# Tuning a minibinder against a DUF6285 protein

The starting design is a helical minibinder of 90 residues that lays two helices and a loop against its target, a DUF6285 domain-containing protein from Burkholderiales. Nothing here is measured in an experiment: the structures and binding effects are all computational predictions.

Target sequence: MTTFVPNVELLLQAAVDYLDAELLSTLEGYHHFQLRICVNTLRIVAREMAQAPAFEQQEQERLQHLLGHAGSVAELNGELNDRIASNQLPLDAPGLAEHLRDTLRGALAINNPTWIARPLATL

Starting design: DLEAELIEIAVLYIRLEARRREALDALANGEPPDDDDEFDEDAYEEAAEAVRAILDSLDEDEFDEYARQHEIPAQFTRALRILRRARRRQ

Predicted complex (target, then binder):
């Protein structure tokens, strides 16, 4: 069932837009610097909230294809761990390396709430 | 080359986590974080050496200890373990 309520990321973004566009320029020194960090942090959180549902769905779909049955991400990752531990999944298994890459790329993008760092993916 | 791509992503993650930890520490101490966003080649190379050490470990116990010591997340540990095994002769 599709919800009609605005995405919480969009609500957060609207609040951050006010802080950035209206409040930040009225501050100086320490508080100006701190608010800039807060704005950057909140924008990263908003982006992560927007991306997490799709990332998890895509991860689940890849895992289900790799392992040949349905399950939650937690259940499928547990099985993946078991198969790796028993040396049953070499790197050249169909789709495995691509799944690992997509999972790591997504985790890197989501787990990046830094105030001053940029992702190297933009370079 | 998919192996090289996975290694690069692992290196980027380790470097990014170090930057994130530094920023959180600075903020918690009430100090402005370092806002230098210039690419730090030394930090990148240090992270790359760490990943190479993980991949060159002699046995599973050494690998597990290194991953635990550096708090490497499970999804990265899975990828690195598979890469390590692929590089060793059977």
């Amino acid at each position: 069932m599709t919800t009609f309520v605005p995405n919480v990321e969009l609500l957060l973004q609207a609040a951050v837009d006010y802080l950035d566009a209206e409040l930040l320029s009225t501050l100086e020194g320490y508080h100006h610097f701190q608010l800039r960090i807060c704005v950057n942090t909140l924008r990263i959180v908003a982006r992560e909230m927007a991306q997490a549902p799709a990332f998890e769905q895509q991860e689940q779909e890849r895992l289900q294809h790799l392992l040949g049955h349905a399950g939650s991400v937690a259940e499928l990752n547990g099985e993946l761990n078991d198969r790796i531990a028993s040396n049953q999944l070499p790197l050249d298994a169909p789709g495995l390396a691509e799944h690992l890459r997509d999972t790591l790329r997504g985790a890197l993008a989501i787990n990046n709430p830094t105030w001053i760092a940029r992702p190297l993916a933009t370079l | 080359d998919l192996e090289a791509e996975l290694i690069e992503i692992a290196v980027l993650y380790i470097r990014l986590e170090a930057r994130r930890r530094e920023a959180l520490d600075a903020l918690a101490n009430g100090e402005p974080p370092d806002d230098d966003d210039e690419f730090d080649e030394d930090a990148y190379e240090e992270a790359a050496e760490a990943v190479r050490a993980i991949l060159d470990s002699l046995d599973e116990d050494e690998f597990d200890e290194y991953a635990r010591q550096h708090e490497i997340p499970a999804q990265f540990t899975r990828a690195l373990r598979i890469l390590r095994r692929a590089r060793r002769r059977q």

On the binder's first helix, Leu6, Ile9, Tyr13 and Leu16 follow a hydrophobic stripe formed by target Leu100, Leu104 and Leu108, while binder Glu5 makes salt bridges with target Arg101 and Arg105. The fourth helix shares that stripe and extends over target Leu80, Ile84 and Leu91. In the binder's loop, Pro32 and Pro33 rest against target Phe33. This is the first working design, and each variant is made from and compared with the working design of the moment.

## I9N, G30Y and A79I

What do I9N, G30Y and A79I do together? They are predicted to diminish binding sharply. Beforehand, binder Ile9 touches target Leu104, binder Ala79 touches target Leu100, and binder Gly30 has no regular partner. The variant cannot be placed reliably. Polar asparagine may suit the leucine stripe poorly, but any of the three mutations could be responsible.

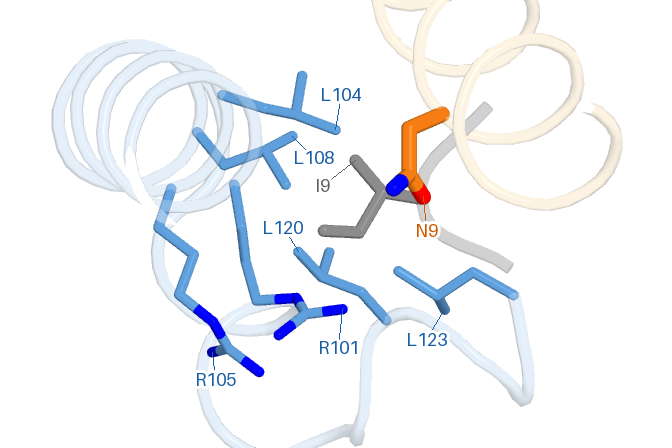
I9N beside target Arg101, Leu104 and Arg105, with the old side chain gray, the new one orange and the target's residues blue. Only one of the repeated predictions is pictured each time, with dashes for its possible hydrogen bonds; some don't hold up in repeat predictions, and the text doesn't count them.

## L2F, L27G and I82S

How does the design respond to L2F, L27G and I82S? The modelled interaction gets much weaker, and the binding position becomes uncertain. Binder Leu2 originally meets target Ala97, and binder Leu27 grazes target Gln34. Binder Ile82 nestles among target Ile84, Leu91 and Leu96, so a small, polar serine there is a plausible cause, though it is not tested separately.

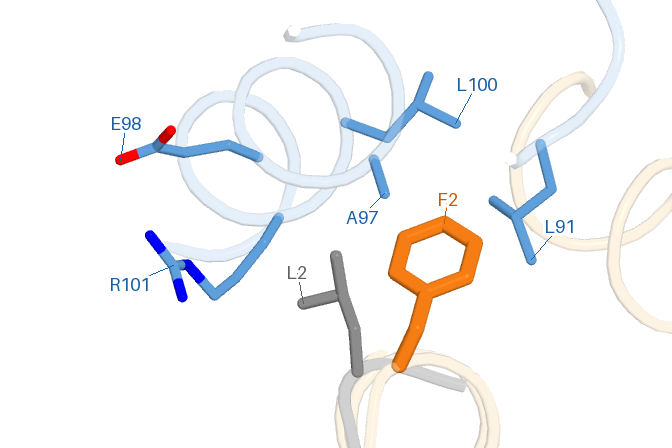
L2F overlaid on the earlier pose, near target Ala97, Glu98 and Arg101.

## D35P

What about D35P in the loop? This variant is expected to be a weaker binder. Binder Asp35 has no lasting contact with the target, and the proline version has no dependable placement. Proline restricts the backbone and might reshape the loop, but the contacts offer no explanation.

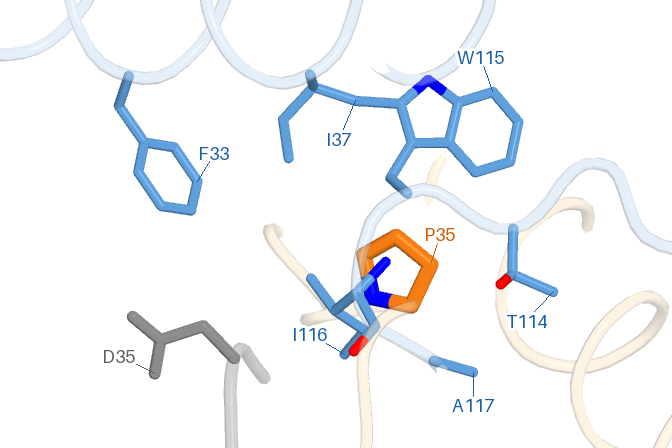
D35P overlaid on the earlier pose, with target Phe33, Ile37 and Trp115.

## L24F

Does L24F make a difference? It is predicted to be harmless but no help, and it is not kept. Although the binder shifts on the target, neither leucine nor phenylalanine at this first-helix position makes a consistent contact.

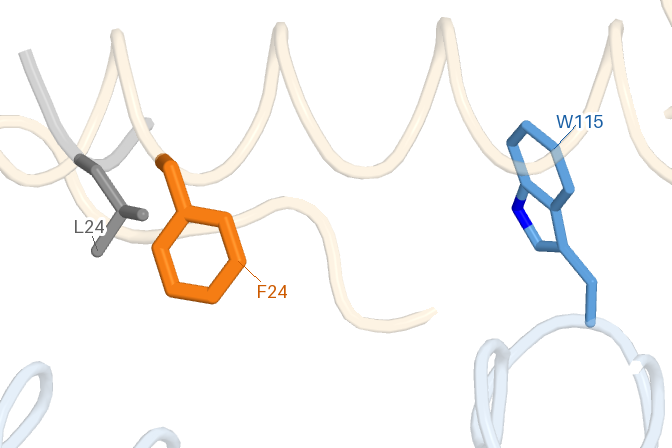
L24F shown with target Trp115.

## R19F

How does R19F, a ring in place of a charge, fare? It is inferior by the score. Binder Arg19, on the first helix, has no regular partner in the starting complex, and the variant's placement is uncertain, so the contacts leave this loss unexplained.

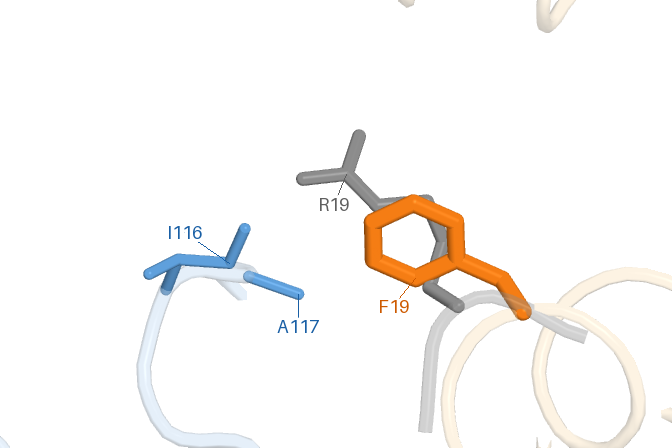
R19F superimposed on the earlier pose, with target Ile116 and Ala117.

## E5Q, E17V and R19L

What happens when E5Q, E17V and R19L remove three charges from the first helix? The set is predicted to be harmful, and no clear binding arrangement emerges. Of the original binder residues, only Glu5 engages the target, pairing with its Arg101 and Arg105. Neutral glutamine cannot form those salt bridges, which may account for part of the loss.

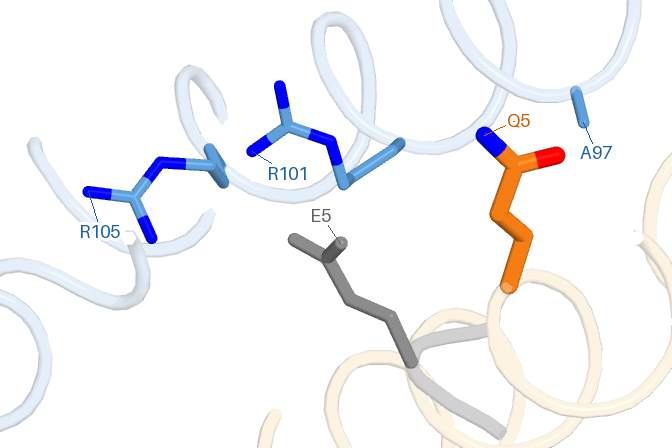
E5Q beside target Ala97, Arg101 and Arg105.

## P32D and Y44W

Where do P32D and Y44W take the design? The result is expected to be a much weaker binder, with no reliable placement. Binder Pro32 originally leans on target Phe33, while binder Tyr44, on the second helix, just brushes target Leu120. Aspartate is probably a poor partner for an aromatic ring, though the bulkier tryptophan could also contribute.

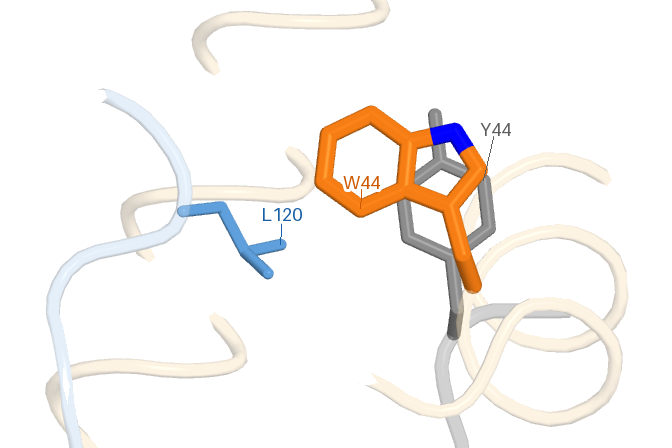
Y44W overlaid on the earlier pose, near target Leu120.

## F39P

What does F39P do in the loop? It is predicted to diminish binding greatly. Binder Phe39 has no persistent target contact at this stage, and the variant cannot be positioned with confidence. The contacts do not explain the drop; proline may force an unsuitable loop shape.

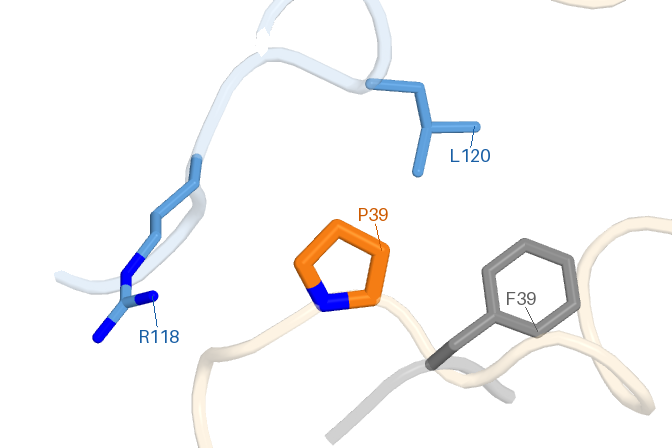
F39P superimposed on the earlier pose, with target Arg118 and Leu120.

## F76L and R85K

How do F76L and R85K affect the fourth helix? They are predicted to boost binding, and this variant becomes the working design. Binder Leu76 keeps the contact that phenylalanine makes with target Leu104. Where binder Arg85 hydrogen-bonds to the backbone of target Ile84, lysine lies against target Ile84 and Ala85 and hydrogen-bonds to target Asn87. The binder also shifts, bringing its Ile82 against target Pro90. The helix may be seated better, but neither mutation can be credited alone.

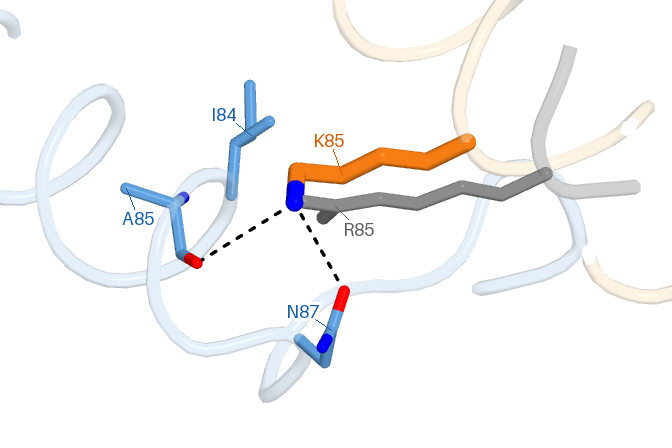
R85K beside target Ile84, Ala85 and Asn87.

## D35P, K85R and A86R

What comes of combining D35P, K85R and A86R? The modelled interaction gets stronger, and all three enter the working design. Binder Arg86 retains alanine's contact with target Leu91 and adds a salt bridge to target Asp92, which now pairs with binder Arg89 too. The restored binder Arg85 hydrogen-bonds to the backbone of target Ile84 and touches target Asn87 and Leu91.

Meanwhile, binder position 35 gives up a faint contact with target Arg36, and binder Ile82 loses touch with target Pro90 and Leu91. Since D35P alone is predicted to hurt the starting design, the new charge pairs are a likely, though unproven, source of the gain.

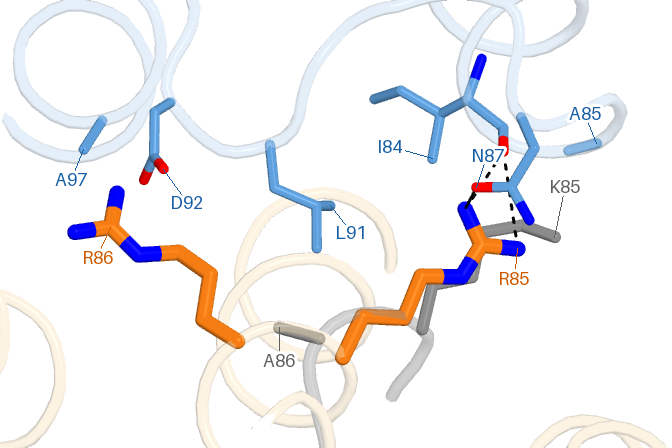
K85R and A86R with target Ile84, Asn87, Leu91 and Asp92.

## E5D, E8D and E31I

What if three glutamates change through E5D, E8D and E31I? The variant is far inferior by the score, and its placement is unresolved. In the working design, binder Glu5 pairs with target Arg101, binder Glu8 touches target Leu120, and binder Glu31 has no regular partner. Aspartate keeps the charge but is one carbon shorter, so lost reach is one possible explanation.

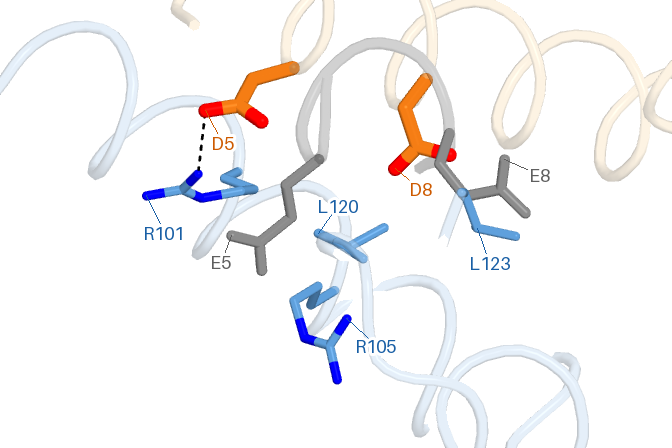
E5D and E8D with target Arg101, Arg105 and Leu120.

## I9T and G30L

How do I9T and G30L fare as a pair? They are predicted to be very harmful, leaving no trustworthy model of the complex. Before the change, binder Ile9 sits against target Arg101, Leu104 and Arg105, whereas binder Gly30 makes no lasting contact. Threonine offers less hydrophobic surface, and leucine cannot easily adopt some backbone angles open to glycine. This pair alone cannot separate those possibilities.

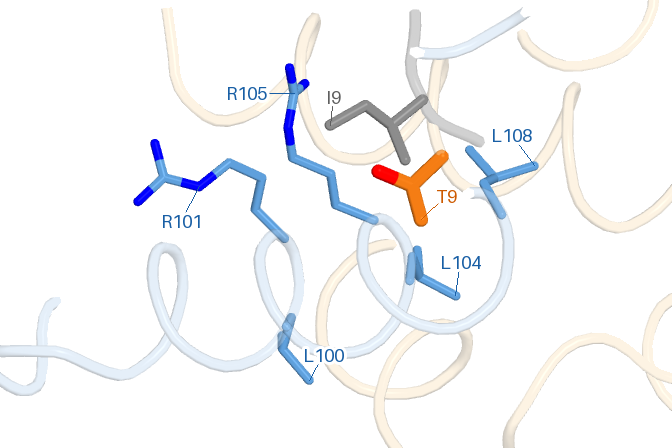
I9T overlaid on the earlier pose, among target Arg101, Leu104 and Arg105.

## E8M, L76K and R78E

What follows when E8M, L76K and R78E redistribute charge? The modelled interaction gets far weaker, with no settled binding position. All three original residues touch the target: binder Glu8 at target Leu120, binder Leu76 at target Leu104, and binder Arg78 at target Leu80, Asn81 and Ile84. Burying a lysine against leucine is probably costly, and glutamate may cover less surface than arginine, but their shares are unknown.

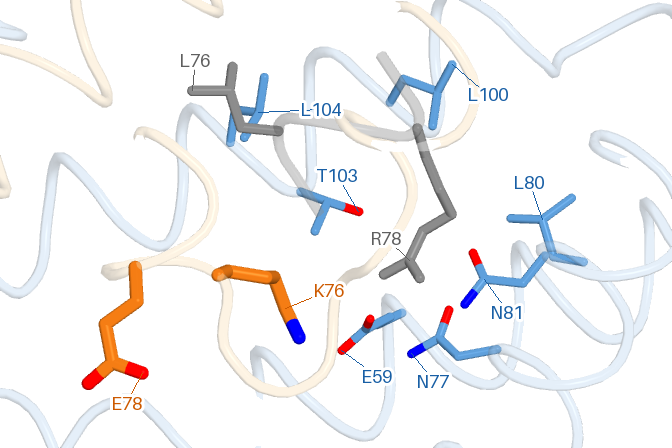
R78E and L76K superimposed on the earlier pose, with target Leu80, Asn81 and Leu104.

## E5Q

What does E5Q do by itself? It is predicted to diminish binding severely. Binder Glu5 lies along target Arg101 and forms a salt bridge with it, whereas glutamine only skims target Ala97 and Arg101. Farther away, binder Gln75 loses target Leu104 and binder Arg89 loses target Asp92. Because glutamine is nearly the same size as glutamate, the negative charge appears to be important here.

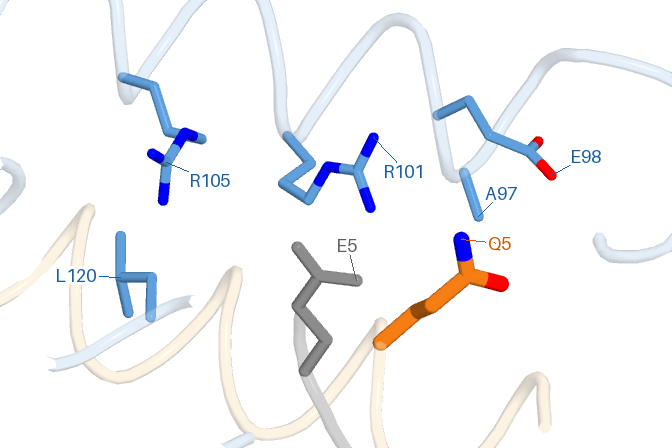
E5Q with target Ala97, Glu98, Arg101 and Arg105.

## L16M

Does L16M, one hydrophobic residue for another, matter? It is predicted to be helpful and joins the working design. On the first helix, binder Leu16 touches target Leu108, Asn111 and Trp115; methionine keeps the first two and trades the tryptophan for target Ala107. In the loop, binder Asp36 gains a salt bridge with target Arg36, and binder Asp37 gains a backbone hydrogen bond with target Trp115. The flexible, unbranched side chain may fit this end of the stripe better and let the loop settle.

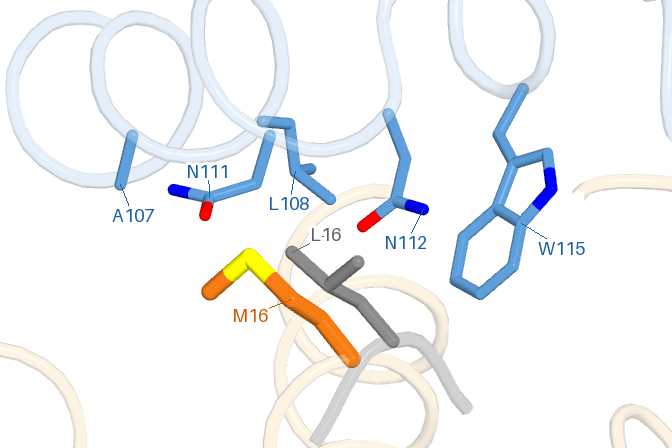
L16M among target Ala107, Leu108, Asn111 and Trp115.

## I9T

How does I9T behave alone? It is about level by the score, so the working design keeps isoleucine. Binder Thr9 still touches target Leu104 and Arg105, though no longer target Arg101. Threonine branches as isoleucine does and may preserve enough of its shape. This casts suspicion on G30L in the earlier pair, although that variant also lacks L16M.

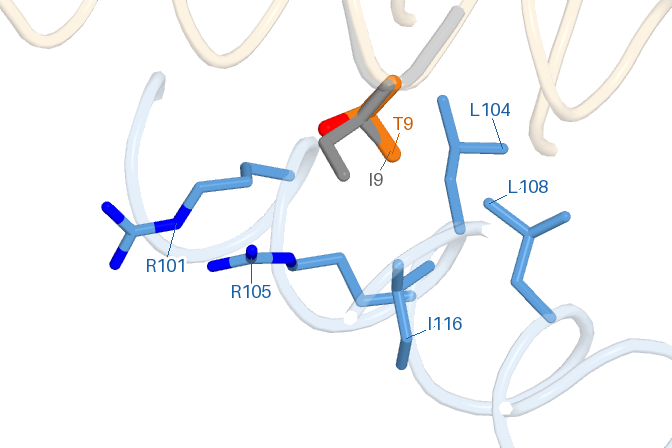
I9T beside target Arg101, Leu104 and Arg105.

## E38G and F39T

What is the effect of E38G and F39T in the loop? The variant is expected to be a weaker binder and is set aside. Binder Phe39 now rests against target Trp115 and Arg118, and binder Glu38 grazes that tryptophan; neither replacement holds a contact. The binder shifts, and its Arg20 gains a hydrogen bond to target Asn111, but the loop loses its links to target Arg36 and Asn112. Losing the ring, adding a flexible glycine, or both may loosen the loop.

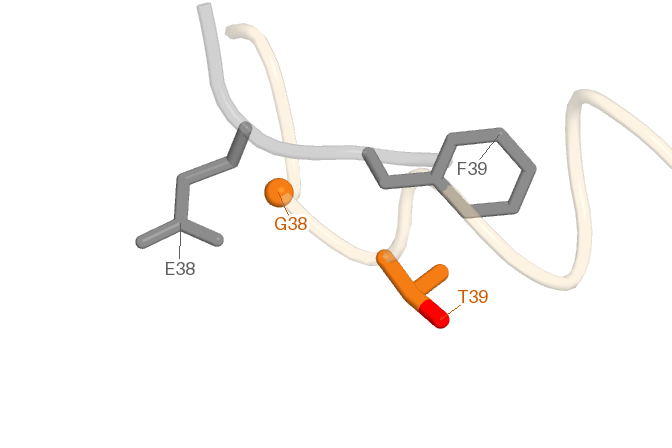
F39T and E38G, with the old binder laid onto the new pose and no target residue near enough to draw.

## The resulting design

The best design overall is the one reached with L16M, which also carries D35P, F76L and A86R, with binder position 85 back to arginine. It is far superior to the start by the score, and its interface is predicted with confidence.

Final design: DLEAELIEIAVLYIRMEARRREALDALANGEPPDPDDEFDEDAYEEAAEAVRAILDSLDEDEFDEYARQHEIPAQLTRALRILRRRRRRQ

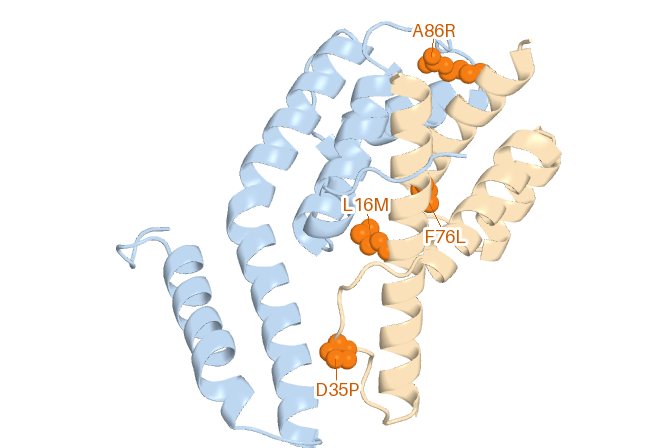
The final complex, with the target pale blue, the binder pale orange and the side chains that differ from the start as orange spheres.

## What this target wants from a binder

The predictions favor hydrophobic cover for the target's Leu100, Leu104 and Leu108, supplied by binder Leu6, Ile9, Leu12, Tyr13, Met16 and Leu76. Methionine is preferred to leucine at binder position 16, while position 9 tolerates threonine. Binder Ile82 extends that cover to target Ile84 and Leu96, with binder Arg78 and Arg85 alongside.

Around this core, the predictions favor complementary charges. The clearest case is binder Glu5 facing target Arg101. Binder Arg86 and Arg89 facing target Asp92 also look useful, though that evidence comes from combined mutations. The binder's loop adds further grip, with prolines against target Phe33, Asp36 paired with target Arg36, and an aromatic Phe39 against target Trp115 and Arg118.

Single mutations argue against neutralizing binder Glu5 or putting phenylalanine at position 19 or proline at 39. Combined ones suggest, less firmly, avoiding charge at binder positions 32 and 76, a small polar residue at 82, and bulky replacements for Gly30. Even a residue with no visible target contact can matter to predicted binding.